The target is a bacterial dTTP/UTP pyrophosphatase.

Target sequence: MLKNLKDKEIILASQSPRRQELLKGLGIDFKIVVKKDIDENFDPEMPFEEVAEFLAKKKANNYSDIINNGTVLITADTIVCTAEAILNKPTDKKEAEEMLFSLSGEKHKVITGVCIKSVAKQISFSSESVVYFADLTQEEIDYYIENYKPYDKAGAYGIQEWIGYVGITRLEGSYFNVMGLPIQQVYSKLKTF

Starting binder: RVLSPEKLKEAEEIIKKIFDKSDVGPDSPYVLDFEEIQEDFDIEERVEAMKMFFERFMERLMQ

Here is the predicted structure of the unmutated complex.
Amino acid sequence: MLKNLKDKEIILASQSPRRQELLKGLGIDFKIVVKKDIDENFDPEMPFEEVAEFLAKKKANNYSDIINNGTVLITADTIVCTAEAILNKPTDKKEAEEMLFSLSGEKHKVITGVCIKSVAKQISFSSESVVYFADLTQEEIDYYIENYKPYDKAGAYGIQEWIGYVGITRLEGSYFNVMGLPIQQVYSKLKTF
Amino acid sequence: RVLSPEKLKEAEEIIKKIFDKSDVGPDSPYVLDFEEIQEDFDIEERVEAMKMFFERFMERLMQ
């Protein structure tokens, strides 16, 4: 599928194993090229729903030197947010516990921004999912943190891990978006790129 | 862990309800309601039921 891109080199600019696996699931060849030390700052007054798309575009602007006439670059950025705050990656067990307790029995948003860029055009979009957690016990939180070590994940969890099997009561929007890439929308945009 | 025959049948029925209530497809937003799995299964059974659901979910979304 994606015959319009058969002569293109697709580059995914992400170290995320989940994004790599999701894109691989489209059955297309692509390369992974990741630049280090890209500035991820944004205006603290920016509405949360705009942050991920803004950061995806900002990432893409750092790859102009590797984009040629045959290149299609894909960047992404994922945030987890409550009504009050964006939840970053926890730095230690205590912070991971605090994040998971704050999400317990509540709903929160996961928003992924995606940018698709070539020499000829650039598009961007965001995808929002609402995730509802069951009430989580201290024992469940301790078990998850100890066994899955979610320090590399915004909001201290990965939906495809044990906590997503036992602790989610409802999901509105794309499941893959919560994993880090809204692959259905990415596919749709690629079909017409 | 393998679900008992009775629990397997229940999981199949619940998974069908989840898909019937959702608009799962490559271009559609969807709502996945896992409340019955939360209510009807213990924690180890939930892992197995959700694995069954996830396998079928992946197949539907990637076709």

All structures and outcomes here are computed predictions, and none has been confirmed by experiment.

## Step 1: P29Y

Pro29, in a binder loop, has no steady contact with the target. The predicted verdict on P29Y is that it stabilizes binding, and the variant becomes the reference, the design on which further replacements are made. Tyr29 lies against the target's Glu172 and Gly173, while binder Ser28 now reaches target Gln184. The ring probably covers surface that proline leaves open.

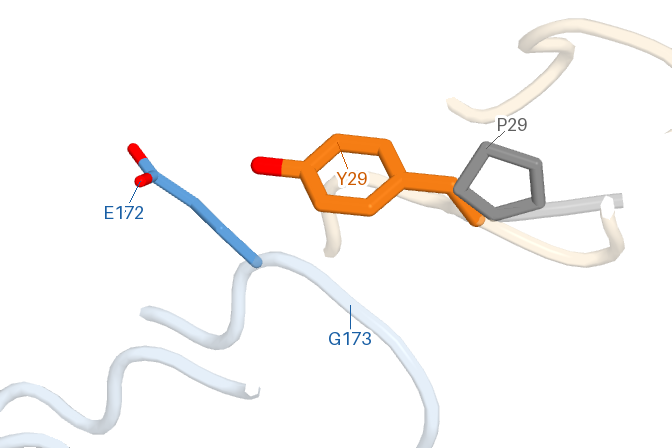
P29Y beside target Glu172 and Gly173, with the old side chain gray, the new one orange and target residues blue. Only one of the repeated predictions is pictured each time, with dashes for its possible hydrogen bonds; a bond that most other predictions lack is treated as absent in the text.

## Step 2: Y30W

The binder's neighboring Tyr30 rests on target Gly173, Ser174 and Tyr175, hydrogen bonding to the backbones of Gly173 and Tyr175. The computed binding call for Y30W is no change, so tyrosine stays. Tryptophan keeps the main-chain bond to Gly173 and the Ser174 contact but exchanges Tyr175 for Phe176, apparently an even trade.

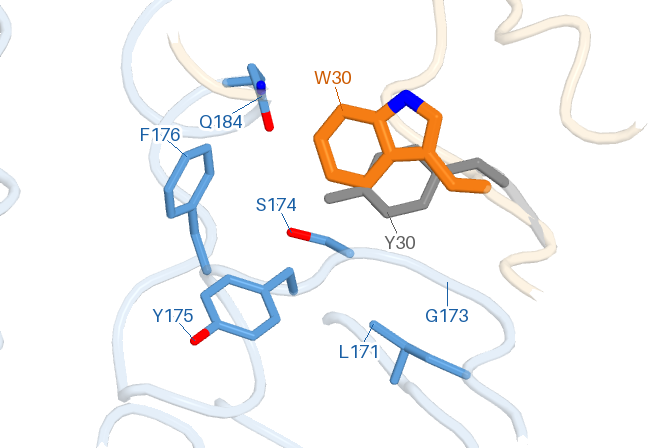
Y30W with target Leu171, Gly173 to Phe176, and Gln184.

## Step 3: S28G

In the same binder loop, Ser28 touches and hydrogen bonds to target Gln184. As long as S28G is included, the binder is expected to outbind the reference, and the replacement is kept. Gly28 only grazes the target, but binder Asp27 gains a hydrogen bond to target Ser188. Glycine's backbone freedom may let the loop settle more favorably.

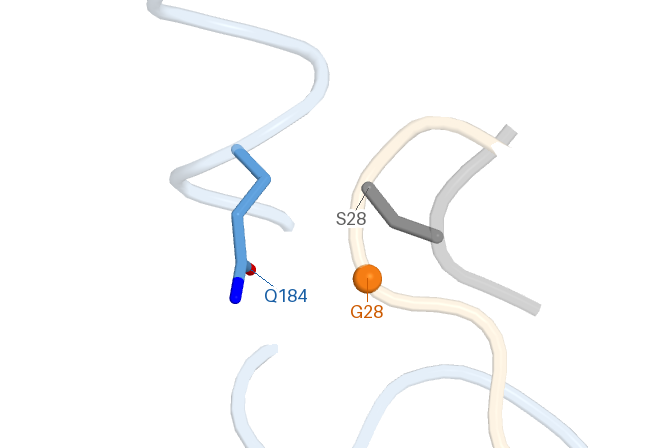
S28G beside target Gln184.

## Step 4: L32E/I43R

Leu32, on the binder's strand, pairs its backbone with target Leu171 and packs against it. Ile43, in the third helix, touches target Glu140, Trp162 and Val166. With L32E/I43R, the modelled hold on the target loosens sharply, and both are discarded. No reliable pose emerges. Placing charges at largely nonpolar contacts is a plausible cause, though either replacement could be responsible.

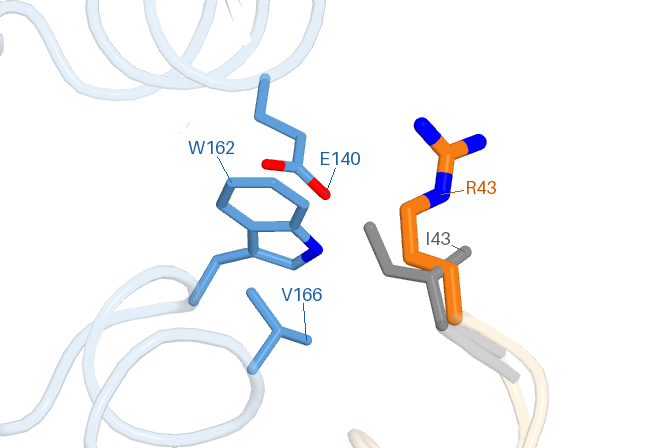
I43R laid onto the earlier design's pose, near target Glu140, Trp162 and Val166.

## Step 5: F53W

Phe53, in the binder's third helix, makes no steady target contact. F53W is predicted to be destabilizing for binding and is dropped. Trp53 reaches target Tyr175, but three binder contacts disappear: Asp27 with Ser188, Phe54 with Tyr165, and the salt bridge from Asp33 to Arg170. The larger ring may shift the binder out of position.

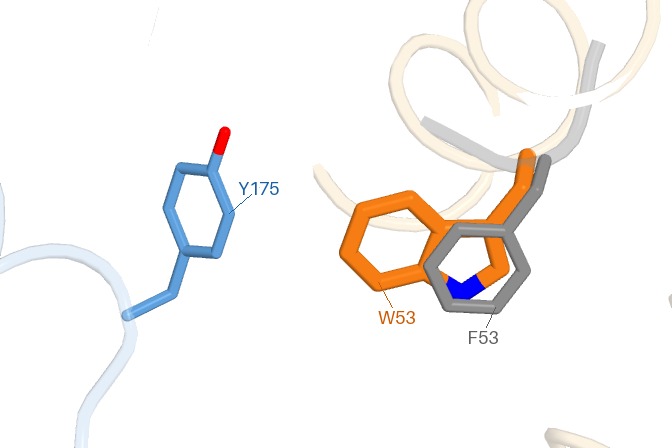
F53W beside target Tyr175.

## Step 6: D40L

Asp40, in the binder's second helix, has no lasting partner on the target. The predicted call for D40L is no change, and the reference stands. Leucine finds no partner either, which probably explains why losing the charge matters so little.

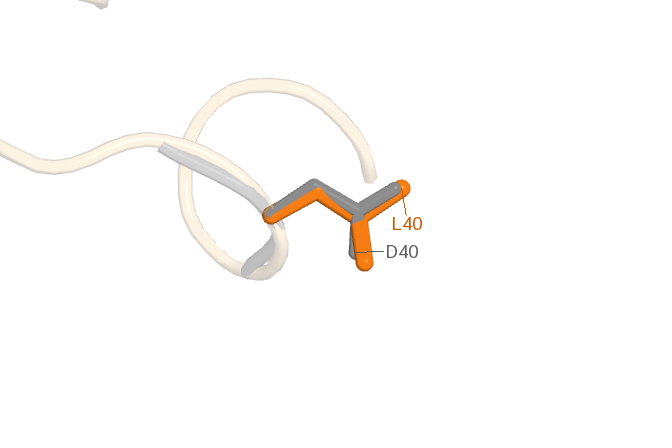
D40L, with no target residue close enough to be drawn.

## Step 7: I43P

Binder Ile43 sits against target Glu140, Trp162 and Val166. With I43P included, the binder is expected to track the reference closely, so isoleucine remains. Proline just brushes Glu140 and Val166. Binder Tyr30 gains contacts along Gly173 to Tyr175, while Phe57 leaves Tyr175. Extensive packing at position 43 seems dispensable, and proline is often tolerated near the start of a helix.

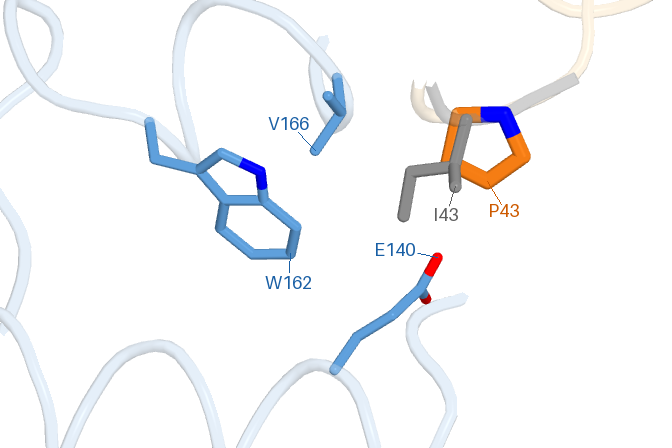
I43P near target Glu140, Trp162 and Val166.

## Step 8: R46W/L61S

In the binder's third helix, Arg46 hydrogen bonds to the backbone of target Val166, and Leu61 leans on target Phe176. With R46W/L61S, the predicted hold weakens greatly, and the pair is set aside. The complex cannot be modelled with confidence. The replacements plausibly remove a polar anchor and a hydrophobic contact, but their effects cannot be separated.

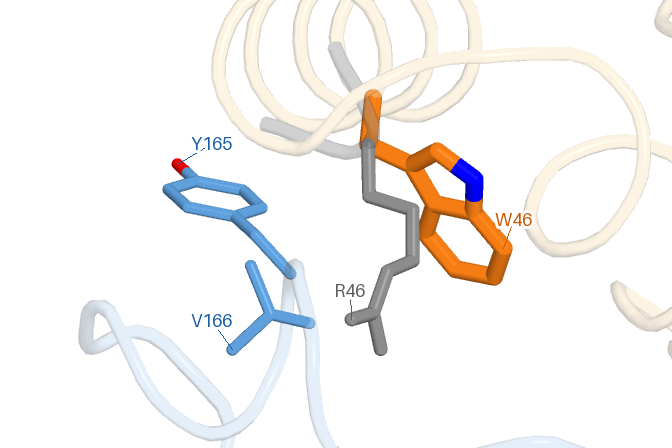
R46W near target Tyr165 and Val166.

## Step 9: Q38Y

Gln38, in the binder's second helix, hydrogen bonds to the backbones of target Val166 and Ile168 and touches Thr169. The computed verdict on Q38Y is neutral for binding, and glutamine is retained. Tyrosine rests on Ala134 and Thr169, and binder Arg46 adds packing on Val166. The added surface may offset the lost hydrogen bonds.

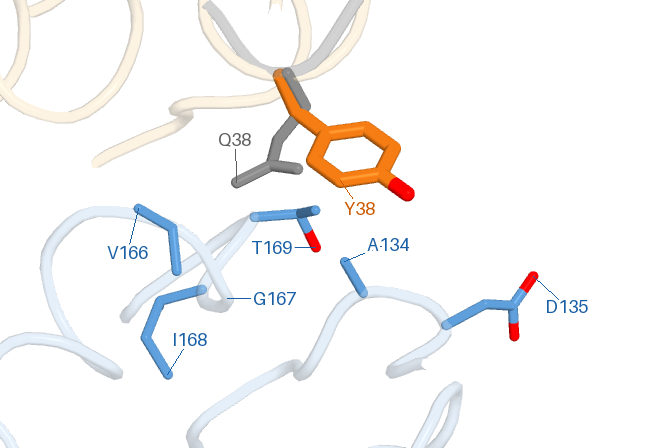
Q38Y with target Ala134, Asp135, and Val166 to Thr169.

## Step 10: F54E/L61V

Along the binder's third helix, Phe54 contacts target Tyr165 and Tyr175, and Leu61 contacts Phe176. The predicted call for F54E/L61V is no change, and neither is adopted. Glu54 touches Gln160 and hydrogen bonds to Tyr165, while Val61 still meets Phe176. Binder Phe53 and Phe57 pick up Tyr175 and Phe176, respectively, perhaps compensating for the missing ring and for contacts lost by binder Val31, Asp33 and Gln38.

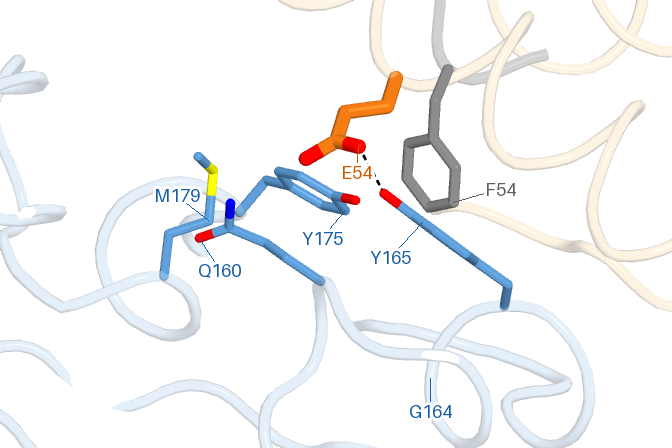
F54E with target Gln160, Gly164, Tyr165, Tyr175 and Met179.

## Step 11: D33Q

Asp33, on the binder's strand, forms a salt bridge with target Arg170. Carrying D33Q, the binder is expected to keep pace with the reference, which stays as it is. Glutamine only skims Thr169 and Arg170, and binder Glu35 comes to rest on Thr169. The salt bridge seems to add little, as is common for charge pairs exposed to water.

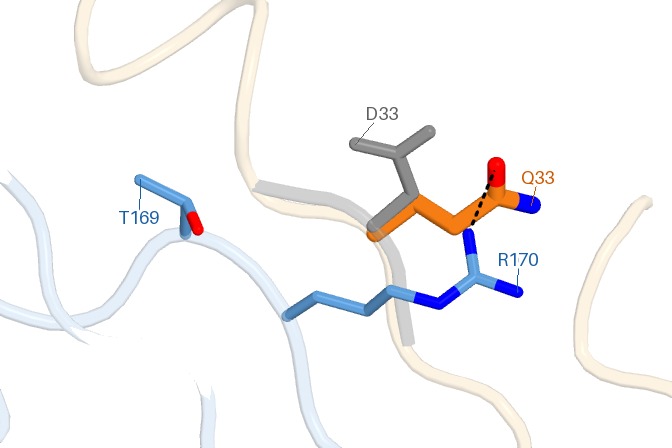
D33Q near target Thr169 and Arg170.

## Step 12: Y29F

The binder's Tyr29 covers target Glu172 and Gly173. With Y29F, the modelled hold is essentially unchanged, so tyrosine stays. Phenylalanine covers the same residues, although binder Asp27 loses its bond to Ser188. The ring, rather than the hydroxyl, probably accounts for the gain in step 1.

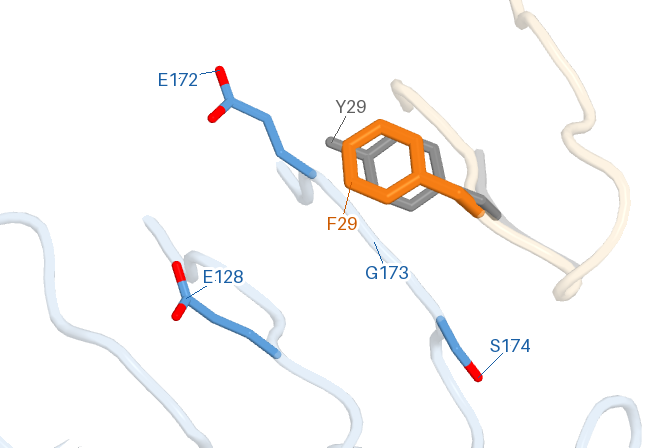
Y29F with target Glu128, Glu172, Gly173 and Ser174.

## Step 13: I43P/M50K

Binder Ile43 touches target Glu140, Trp162 and Val166, and Met50, farther along the helix, touches Tyr165. I43P/M50K is predicted to stabilize binding and becomes the reference. Pro43 contacts only Val166. Lys50 keeps the packing on Tyr165 and adds hydrogen bonds to the backbones of Gly164, Tyr165 and Ile168. The binder's loop also adjusts, with Gly25 bonding to target Gln184 as Asp27 lets go.

Since I43P alone is neutral, lysine is the likelier source of the gain, though it is not tried separately. Its long chain can lie against a ring while its charged tip reaches backbone carbonyls, which methionine cannot hydrogen bond to.

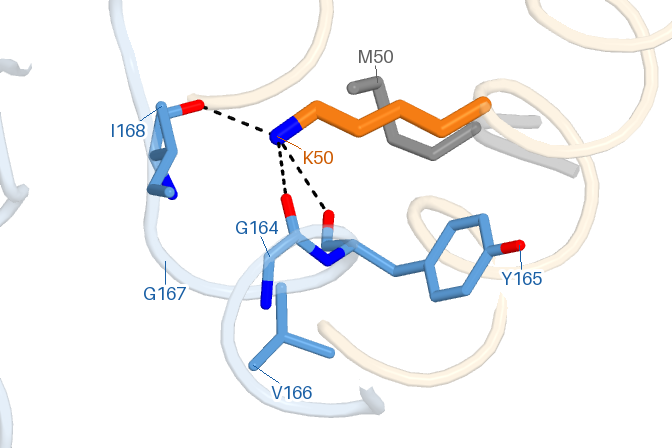
M50K beside the target stretch from Gly164 to Ile168.

## Step 14: P43F

The binder's Pro43 rests on target Val166. The computed call for P43F is a large loss, and proline is kept. Phenylalanine touches both Trp162 and Val166, but binder Arg46 loses its hydrogen bond and packing with Val166. A site that accepts isoleucine or proline may be too tight for a ring, whose bulk could push Arg46 away.

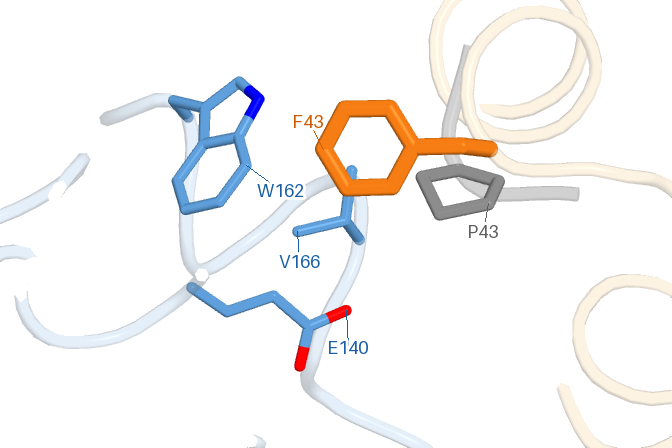
P43F near target Glu140, Trp162 and Val166.

## Step 15: D23G/F53W

Neither Asp23, in a binder loop, nor helical Phe53 steadily touches the target. With D23G/F53W included, the binder is expected to fall far short of the reference, and neither is kept. Gly23 makes no lasting contact. Trp53 meets target Tyr175, while binder Tyr30 loses its packing and hydrogen bond there. Crowding is plausible, but this pair alone cannot assign the cause.

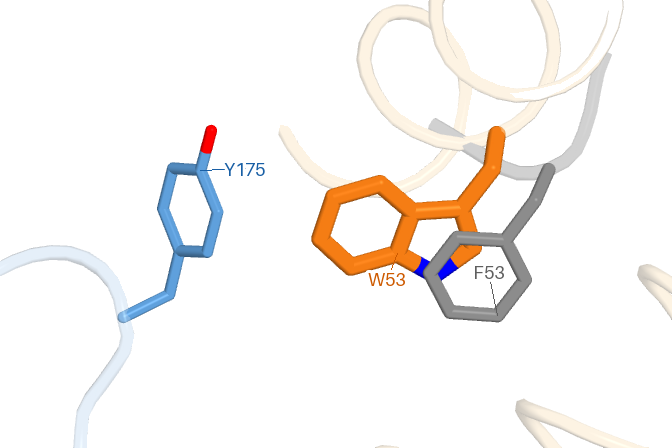
F53W beside target Tyr175 in the D23G/F53W variant.

## Step 16: F53W

Binder Phe53, still without a steady target partner, is now replaced by itself. With F53W, the predicted hold loosens markedly, and the reference stands. Trp53 again meets Tyr175, while binder Gly25 loses its bond to Gln184 and Tyr30 slips off Gly173 and Ser174. Tryptophan thus suffices for a loss like that of step 15, probably by displacing other contacts.

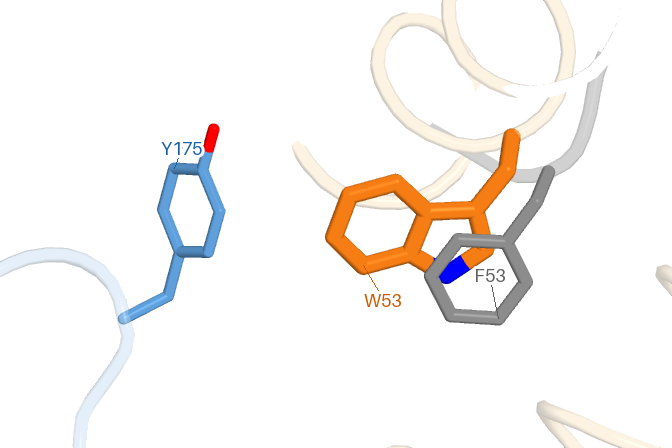
F53W as a single replacement, beside target Tyr175.

## Step 17: A49V

Ala49, in the binder's third helix, has no steady target contact. The modelled verdict on A49V is destabilizing for binding, so alanine stays. Valine gains no partner, and the contacts do not explain the loss. Its branched side chain may suit the helix less well.

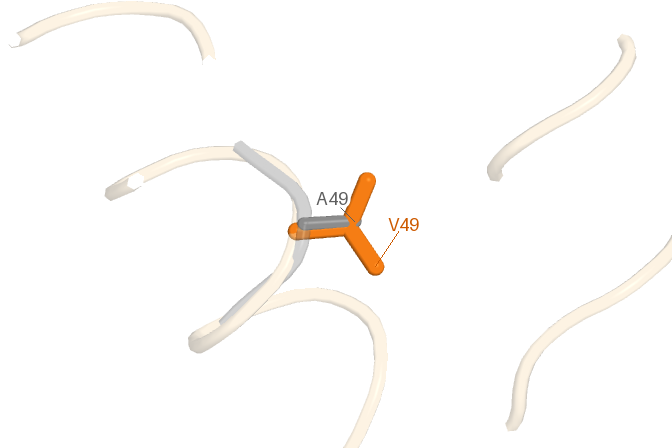
A49V, with no target residue near enough to be drawn.

## What the predictions favor

The best design is that of step 13, combining S28G/P29Y/I43P/M50K. It is predicted to bind far better than the starting binder, with a confidently modelled interface.

Final binder: RVLSPEKLKEAEEIIKKIFDKSDVGPDGYYVLDFEEIQEDFDPEERVEAKKMFFERFMERLMQ

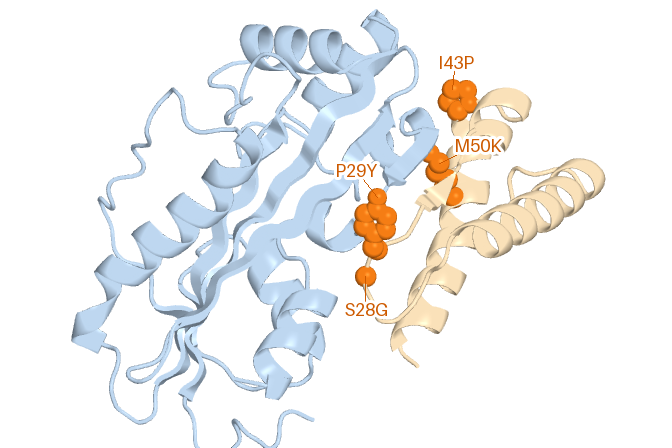
The final complex, with the target pale blue, the binder pale orange and side chains that differ from the start as orange spheres.

The predictions favor a binder that engages this target's exposed backbone. Binder Tyr30, Leu32 and Phe34 pair their main chain with target Gly173, Leu171 and Thr169. Beside them, the loop does best with glycine at 28 and aromatic rings at 29 and 30. Binder Gln38, Arg46 and Lys50 hydrogen bond to backbone between target Gly164 and Ile168, with a long, positively charged donor apparently most valuable at 50. Binder Phe54, Phe57, Met58 and Leu61 supply nonpolar cover for target Tyr175 and Phe176.

The side chains at 33, 38 and 40 tolerate the replacements tried, as do 54 and 61 in F54E/L61V. Position 43 suits a compact nonpolar residue. The predictions argue against phenylalanine there, tryptophan at 53, valine at 49, and the pairs L32E/I43R and R46W/L61S. Added bulk appears to help where it covers open surface and to hurt where it displaces existing contacts.